# Side-chain recognition between a minibinder and an adenylyl-sulfate kinase

The target was the probable adenylyl-sulfate kinase of Synechocystis sp.

Target sequence: MQQRGVTIWLTGLSGAGKTTITHALEKKLRDSGYRLEVLDGDVVRTNLTKGLGFSKEDRDTNIRRIGFVSHLLTRNGVIVLVSAISPYAAIRQEVKHTIGDFLEVFVNAPLAVCEERDVKGLYAKARSGEIKGFTGIDDPYEPPTNPDVECRTDLEELDESVGKIWQKLVDLKYIEG

Starting minibinder sequence: DSYANLSPKERERRRKLALLRALQYDARQSKKQQKNVPEFARLFSDAAMERYLANVDEYSFSEVMDLVFKYEDLVEAAEAEAAADQ

Predicted starting complex, target first:
């Protein structure tokens, strides 16, 4: 199967649904025969953030590192799924321009919905002050103003979110419909 | 085989291979740059890349990532060298 590389970058708050969408989209792409790699938070934190803290500069450096890895894979015909909060709009746009073959996917759920989901208890810890600098609580999240796909995970089922991303890939001719 | 059968270790191994194959392809397209930066040619020659791929299980993912970032640094050095010749 002939394949074009593309980076599919899922941005959004912790708890917005990025991981769930990423896993479902990954399964659908692999089941259809596409070669892809996933760069999610565990892979990123363990292997790409070495020596970095949580300042804006450190967070931007982390996103550039993910962007470089994604760009290398993408220009070599690999589909790349990135799942990262990536809260700052300017660095997301820098990475998008650098890669070129790039879909910004805004995984959008209101903060209150994300807090209610709070699977790992992180929002509770951030509210109590046990965690400082938590995106959405005491650090900003800058939403995309013109994302390639928006998934309102508070208003739509998983299949609809995945379907919108899938259809965008088809429309842009990265995959066959 | 279905995606559901891949262990986390097998997923990581495939990721290492994907990165090394991408570096191999890129390095082959960068032969002019290799001439300008001897360390580039030593670390990313055809022979070196074949050794990394053949021995992928001997490298941690972090070590593969160090190679990726070293590659980035050397590409930047090669581009700087080319610009200085203007």

All structures and effects on binding described here were computed rather than measured, and reflect how a structure prediction model judged each interface.

## Helix 4 and the helical surface of the target

Round 1 introduced F61V in the binder's helix 4, and the edit was predicted to be neutral. Binder Phe61 had rested against target Val43 and Asn47, whereas the smaller valine reached only Asn47. Among other shifts, the backbone of binder Ser62 gained a hydrogen bond to that asparagine. The aromatic ring appeared dispensable, but removing it brought no advantage, so the starting design remained the incumbent, the best design so far.

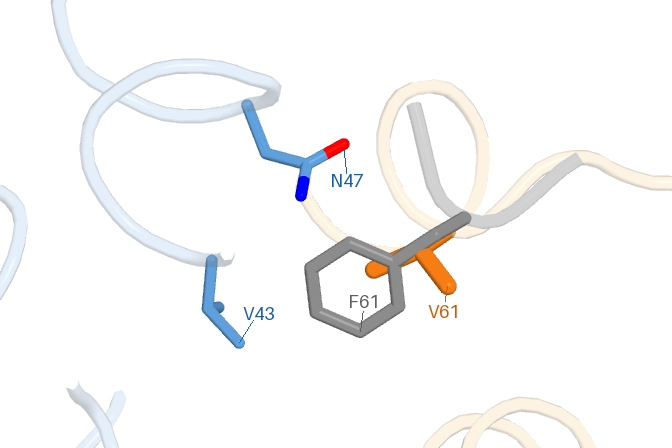
F61V beside target Val43 and Asn47, with the old side chain in gray, the new one in orange and target residues in blue. Here and below, any dashes link polar atoms that lie close in one sampled model; some don't hold up in repeat predictions, and the text doesn't count them.

In round 2, E72R, farther along helix 4, ranked far better and became the incumbent. Both glutamate and arginine lay against target Phe68, and the new side chain also brought a positive charge close to target Arg65. That pairing would ordinarily be unfavorable, so the contacts alone did not explain the gain. One possibility is that a cation suited the aromatic ring of Phe68 much better than a carboxylate did.

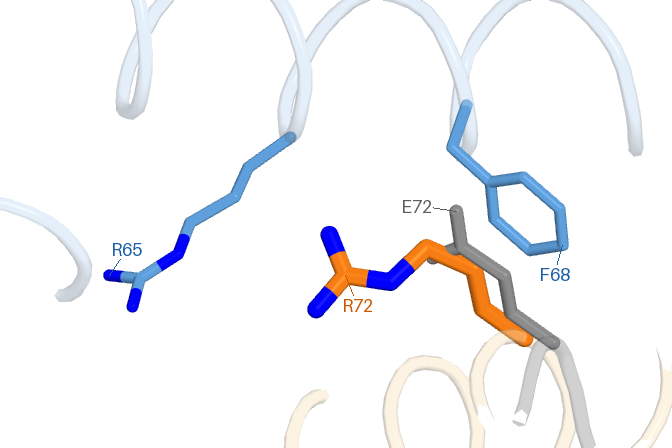
E72R with target Arg65 and Phe68.

## Polar side chains facing target Glu37 and Phe68

Round 3 tested A18S in binder helix 1, which was probably deleterious in the prediction and was not kept. Binder Ala18 had touched Glu37 on a target strand. Serine preserved that contact and added a hydrogen bond, while elsewhere the salt bridge between binder Arg11 and target Glu26 disappeared. A hydroxyl must give up water to bond across an interface, and the new bond may not have repaid that cost.

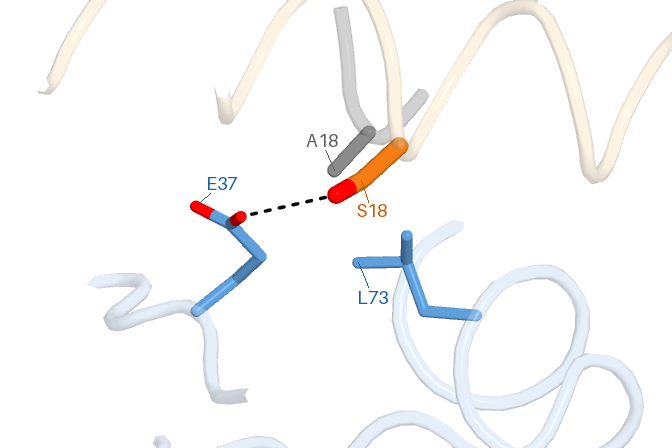
A18S with target Glu37 and Leu73.

The helix 4 edit R72K, in round 4, scored level with the incumbent, and arginine stayed. Lysine still lay against target Phe68, without the close approach to target Arg65. Since both side chains carry a positive charge on a long, flexible stem, the tie suggested that arginine's guanidinium group was not specifically required.

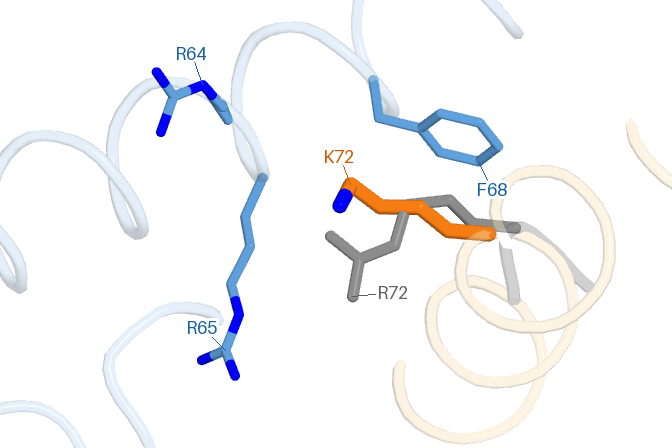
R72K with target Arg64, Arg65 and Phe68.

Round 5 made R72Q at the same position, giving a poorer predicted binder that was set aside. Glutamine also touched target Phe68, and it removed the like-charge pairing with target Arg65. The contacts lost elsewhere, including the salt bridge from binder Arg11 to target Glu26, had also been lost with lysine, without penalty. The likelier cause was therefore the side chain itself, which was shorter and uncharged.

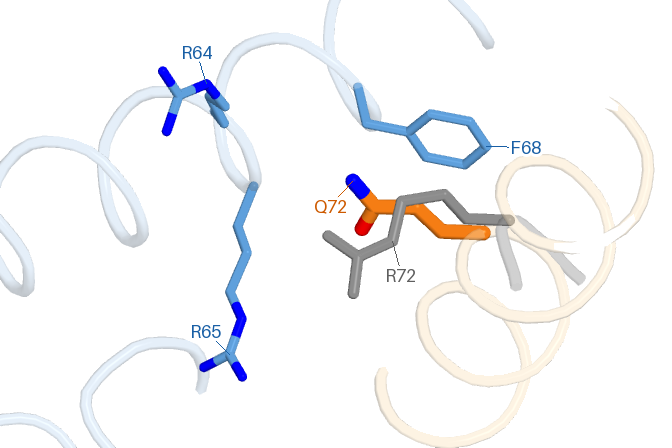
R72Q with target Arg64, Arg65 and Phe68.

## Helix 1 around and beyond target Asn76

With A22F in helix 1, round 6 scored far below the incumbent, and alanine was retained. Binder Ala22 had fitted against target Leu72 and Asn76. The phenylalanine variant could not be placed on the target with confidence, so it offered no reliable contacts for comparison. A reasonable inference is that a space suited to a methyl group could not accept an aromatic ring.

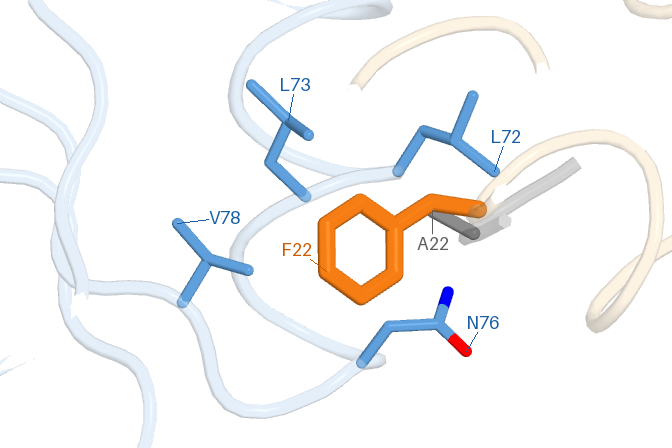
A22F with target Leu72, Leu73, Asn76 and Val78.

Round 7 placed Q34R farther along helix 1 and left the ranking essentially unchanged. Neither glutamine nor arginine made a lasting contact with the target, although a few contacts shifted elsewhere. Positive charge added away from the interface seemed to offer nothing, and the edit was dropped.

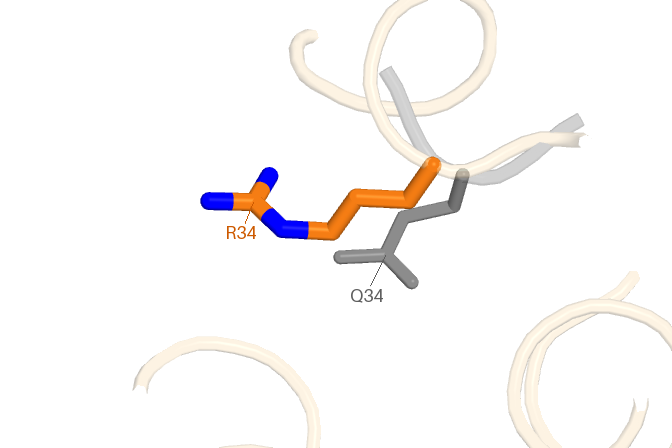
Q34R, with no target residue near enough to be drawn.

Q29R, the same substitution at another helix 1 position, came out ahead in the prediction in round 8 and was carried forward. Binder Gln29 had lacked a steady partner, but arginine reached target Asn76 and formed a hydrogen bond. The backbone of binder Ala22 also bonded to Asn76, though that bond had appeared in round 7 without benefit. The arginine's own bond was thus the more plausible source of the gain, apparently outweighing its closeness to the like charge of target Arg75.

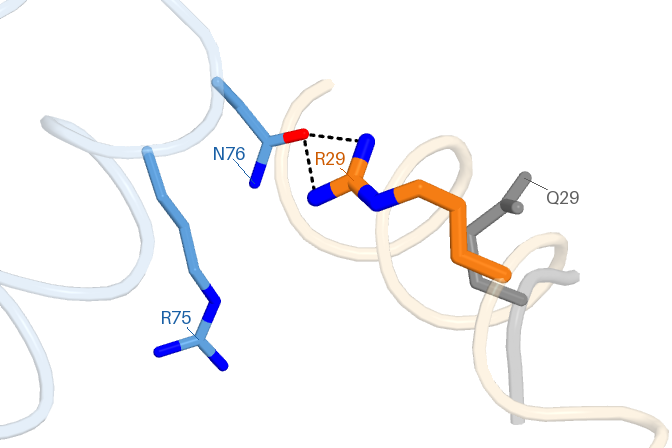
Q29R with target Arg75 and Asn76.

## Helix 4 near target Asn47 and Leu48

Round 9 applied M65F to an incumbent now carrying E72R and Q29R, and the variant ranked about the same. Binder Met65, in helix 4, had contacted target Leu48 and Val69. Phenylalanine kept both and extended to target Val43 and Asn47, but binder Arg15 and Phe61 lost touch with Val43. The larger ring may simply have redistributed the packing, and methionine stayed.

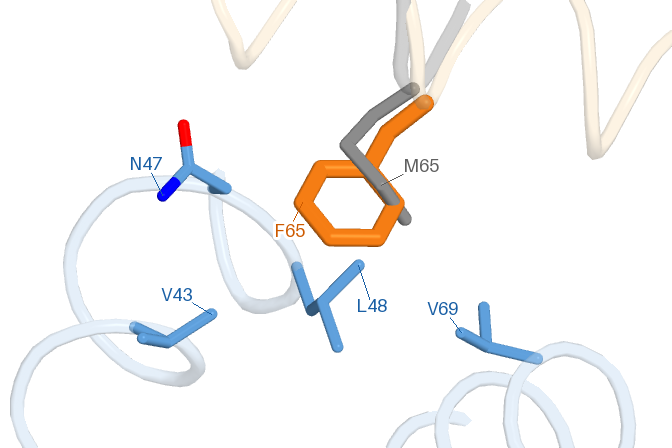
M65F with target Val43, Asn47, Leu48 and Val69.

The adjacent edit D66G, in round 10, was predicted to be deleterious and was not adopted. Neither aspartate nor glycine engaged the target consistently. Changes elsewhere were mixed: binder Ser62 gained a hydrogen bond to target Asn47, while binder Tyr3 lost one to target Arg30. With no direct contact to explain the result, the cause may have lain within the binder, since glycine's flexible backbone tends to destabilize helices.

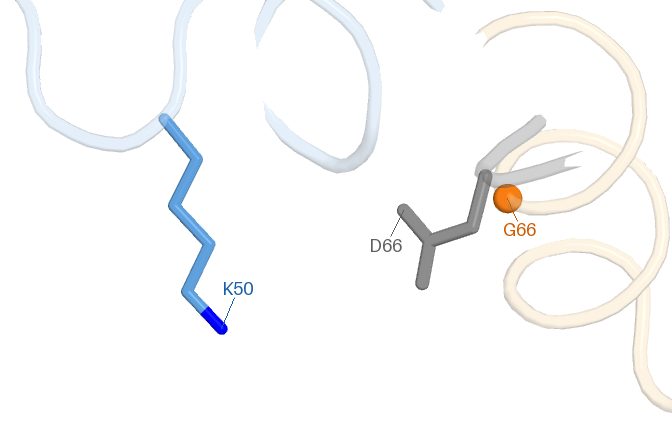
D66G with target Lys50.

## The partners of target Asn76 and Phe68

In round 11, Y25Q in helix 1 produced a better predicted binder, which became the incumbent. Binder Tyr25 had leaned on target Asn76, whereas glutamine only grazed it, and no new contact accounted for the gain. Because binder Ala22, Asp26 and Arg29 also converged on Asn76, withdrawing a bulky ring may have eased crowding around their hydrogen bonds.

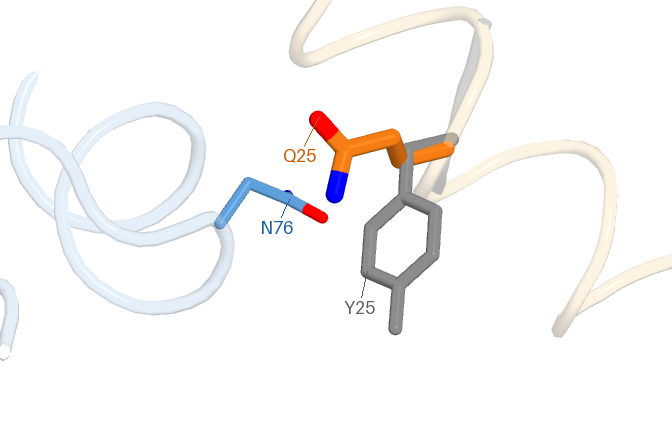
Y25Q with target Asn76.

Round 12 repeated R72Q in helix 4, now alongside Q29R and Y25Q, and it ranked worse than the incumbent. Arginine and glutamine both contacted target Phe68. Binder Ser62 lost its hydrogen bond to target Lys50, while binder Phe69 gained contact with Phe68 and binder Arg11 regained its salt bridge to target Glu26. Glutamine had now fallen behind whether that bridge was lost or gained, strengthening the inference that the position favored a long cation. Arginine was kept.

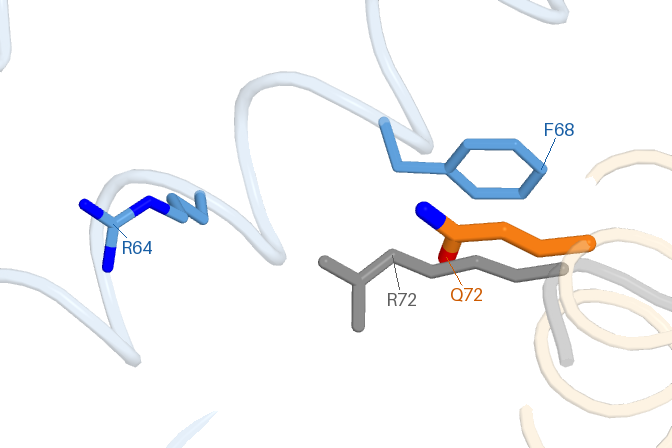
R72Q with target Arg64 and Phe68.

## The binder's N-terminal region

Y3D, made in the binder's N-terminal loop in round 13, was neutral in the prediction, and tyrosine remained. Binder Tyr3 had rested on target Arg30. Aspartate touched both Arg30 and target Glu26, bringing like charges together at the latter. Binder Arg14 meanwhile gained a salt bridge to target Glu37 but approached the positive Arg30. These effects may have cancelled, or the loop may have contributed little.

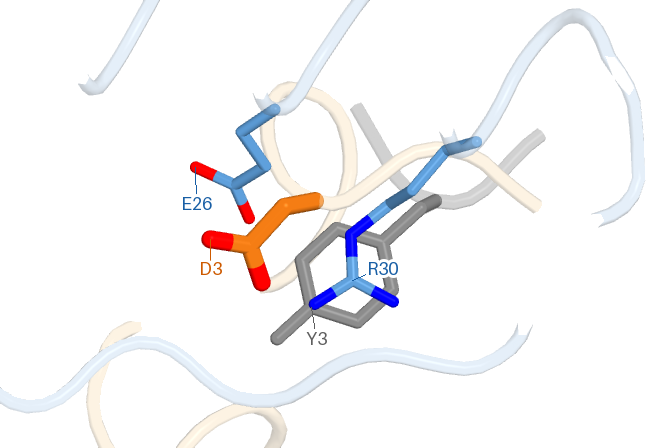
Y3D with target Glu26 and Arg30.

Round 14 introduced R15Y in helix 1, which came out neither ahead nor behind in the prediction. Binder Arg15 had contacted target Glu37 and Val43, forming a salt bridge with the glutamate. Tyrosine instead lay against target Glu37, Val38 and Val44 and hydrogen-bonded to the Val38 backbone. Aromatic packing and a neutral hydrogen bond apparently compensated for the ion pair, and the incumbent stood.

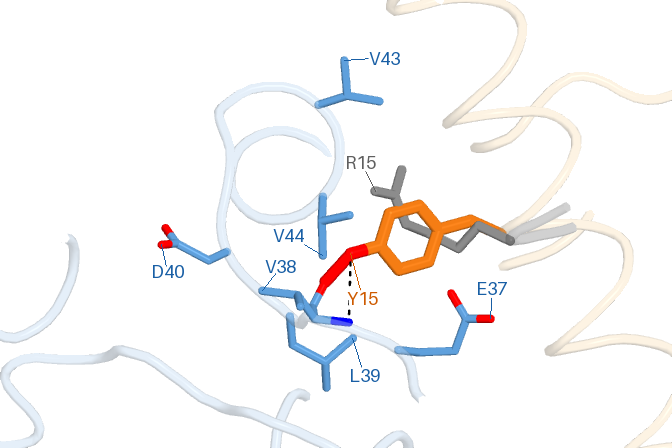
R15Y with target Glu37, Val38, Leu39, Asp40, Val43 and Val44.

## The interface as a whole

The best design was the variant from round 11, combining Y25Q, Q29R and E72R. It ranked far better than the starting design, and its interface was predicted with confidence.

Its sequence: DSYANLSPKERERRRKLALLRALQQDARRSKKQQKNVPEFARLFSDAAMERYLANVDEYSFSEVMDLVFKYRDLVEAAEAEAAADQ

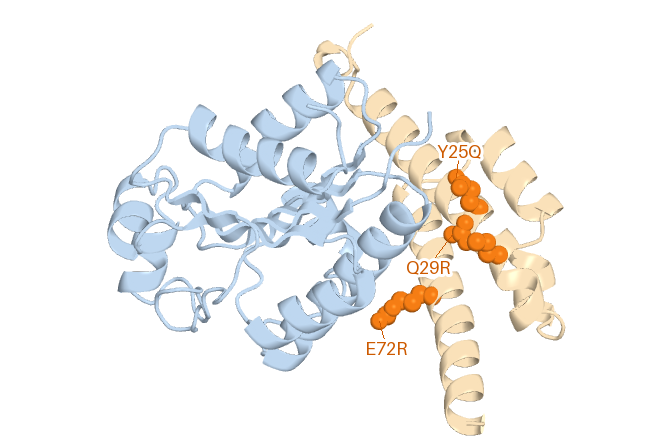
The whole final complex, with the target in pale blue, the binder in pale orange and the side chains that differ from the start as orange spheres.

In the predictions, this target favored a binder that covered its hydrophobic helical surface and offered polar partners alongside. Binder Met65, Val68 and Phe69 in helix 4 together covered target Leu48, Phe68, Val69 and Leu72, while binder Leu19 and Ala22 in helix 1 met target Leu73. Binder Asp26 formed a salt bridge with target Arg75 and joined binder Arg29 and the Ala22 backbone in hydrogen bonding to target Asn76. Binder Leu19, Asp26, Val68 and Phe69 were never varied, so the case for them rested on modelled contacts alone.

The clearest predicted preferences on the binder were a long cation at position 72, either arginine or lysine, and a small side chain at position 22. Near target Asn76, arginine was favored over glutamine at binder position 29, and glutamine over tyrosine at 25. Binder positions 3, 15, 34, 61 and 65 each tolerated the one alternative tried.

The predictions disfavored glutamate or glutamine at binder position 72, a bulky ring at 22, glycine at 66 and probably serine at 18. An added contact did not reliably improve the ranking, and a nearby like charge did not rule out a predicted gain.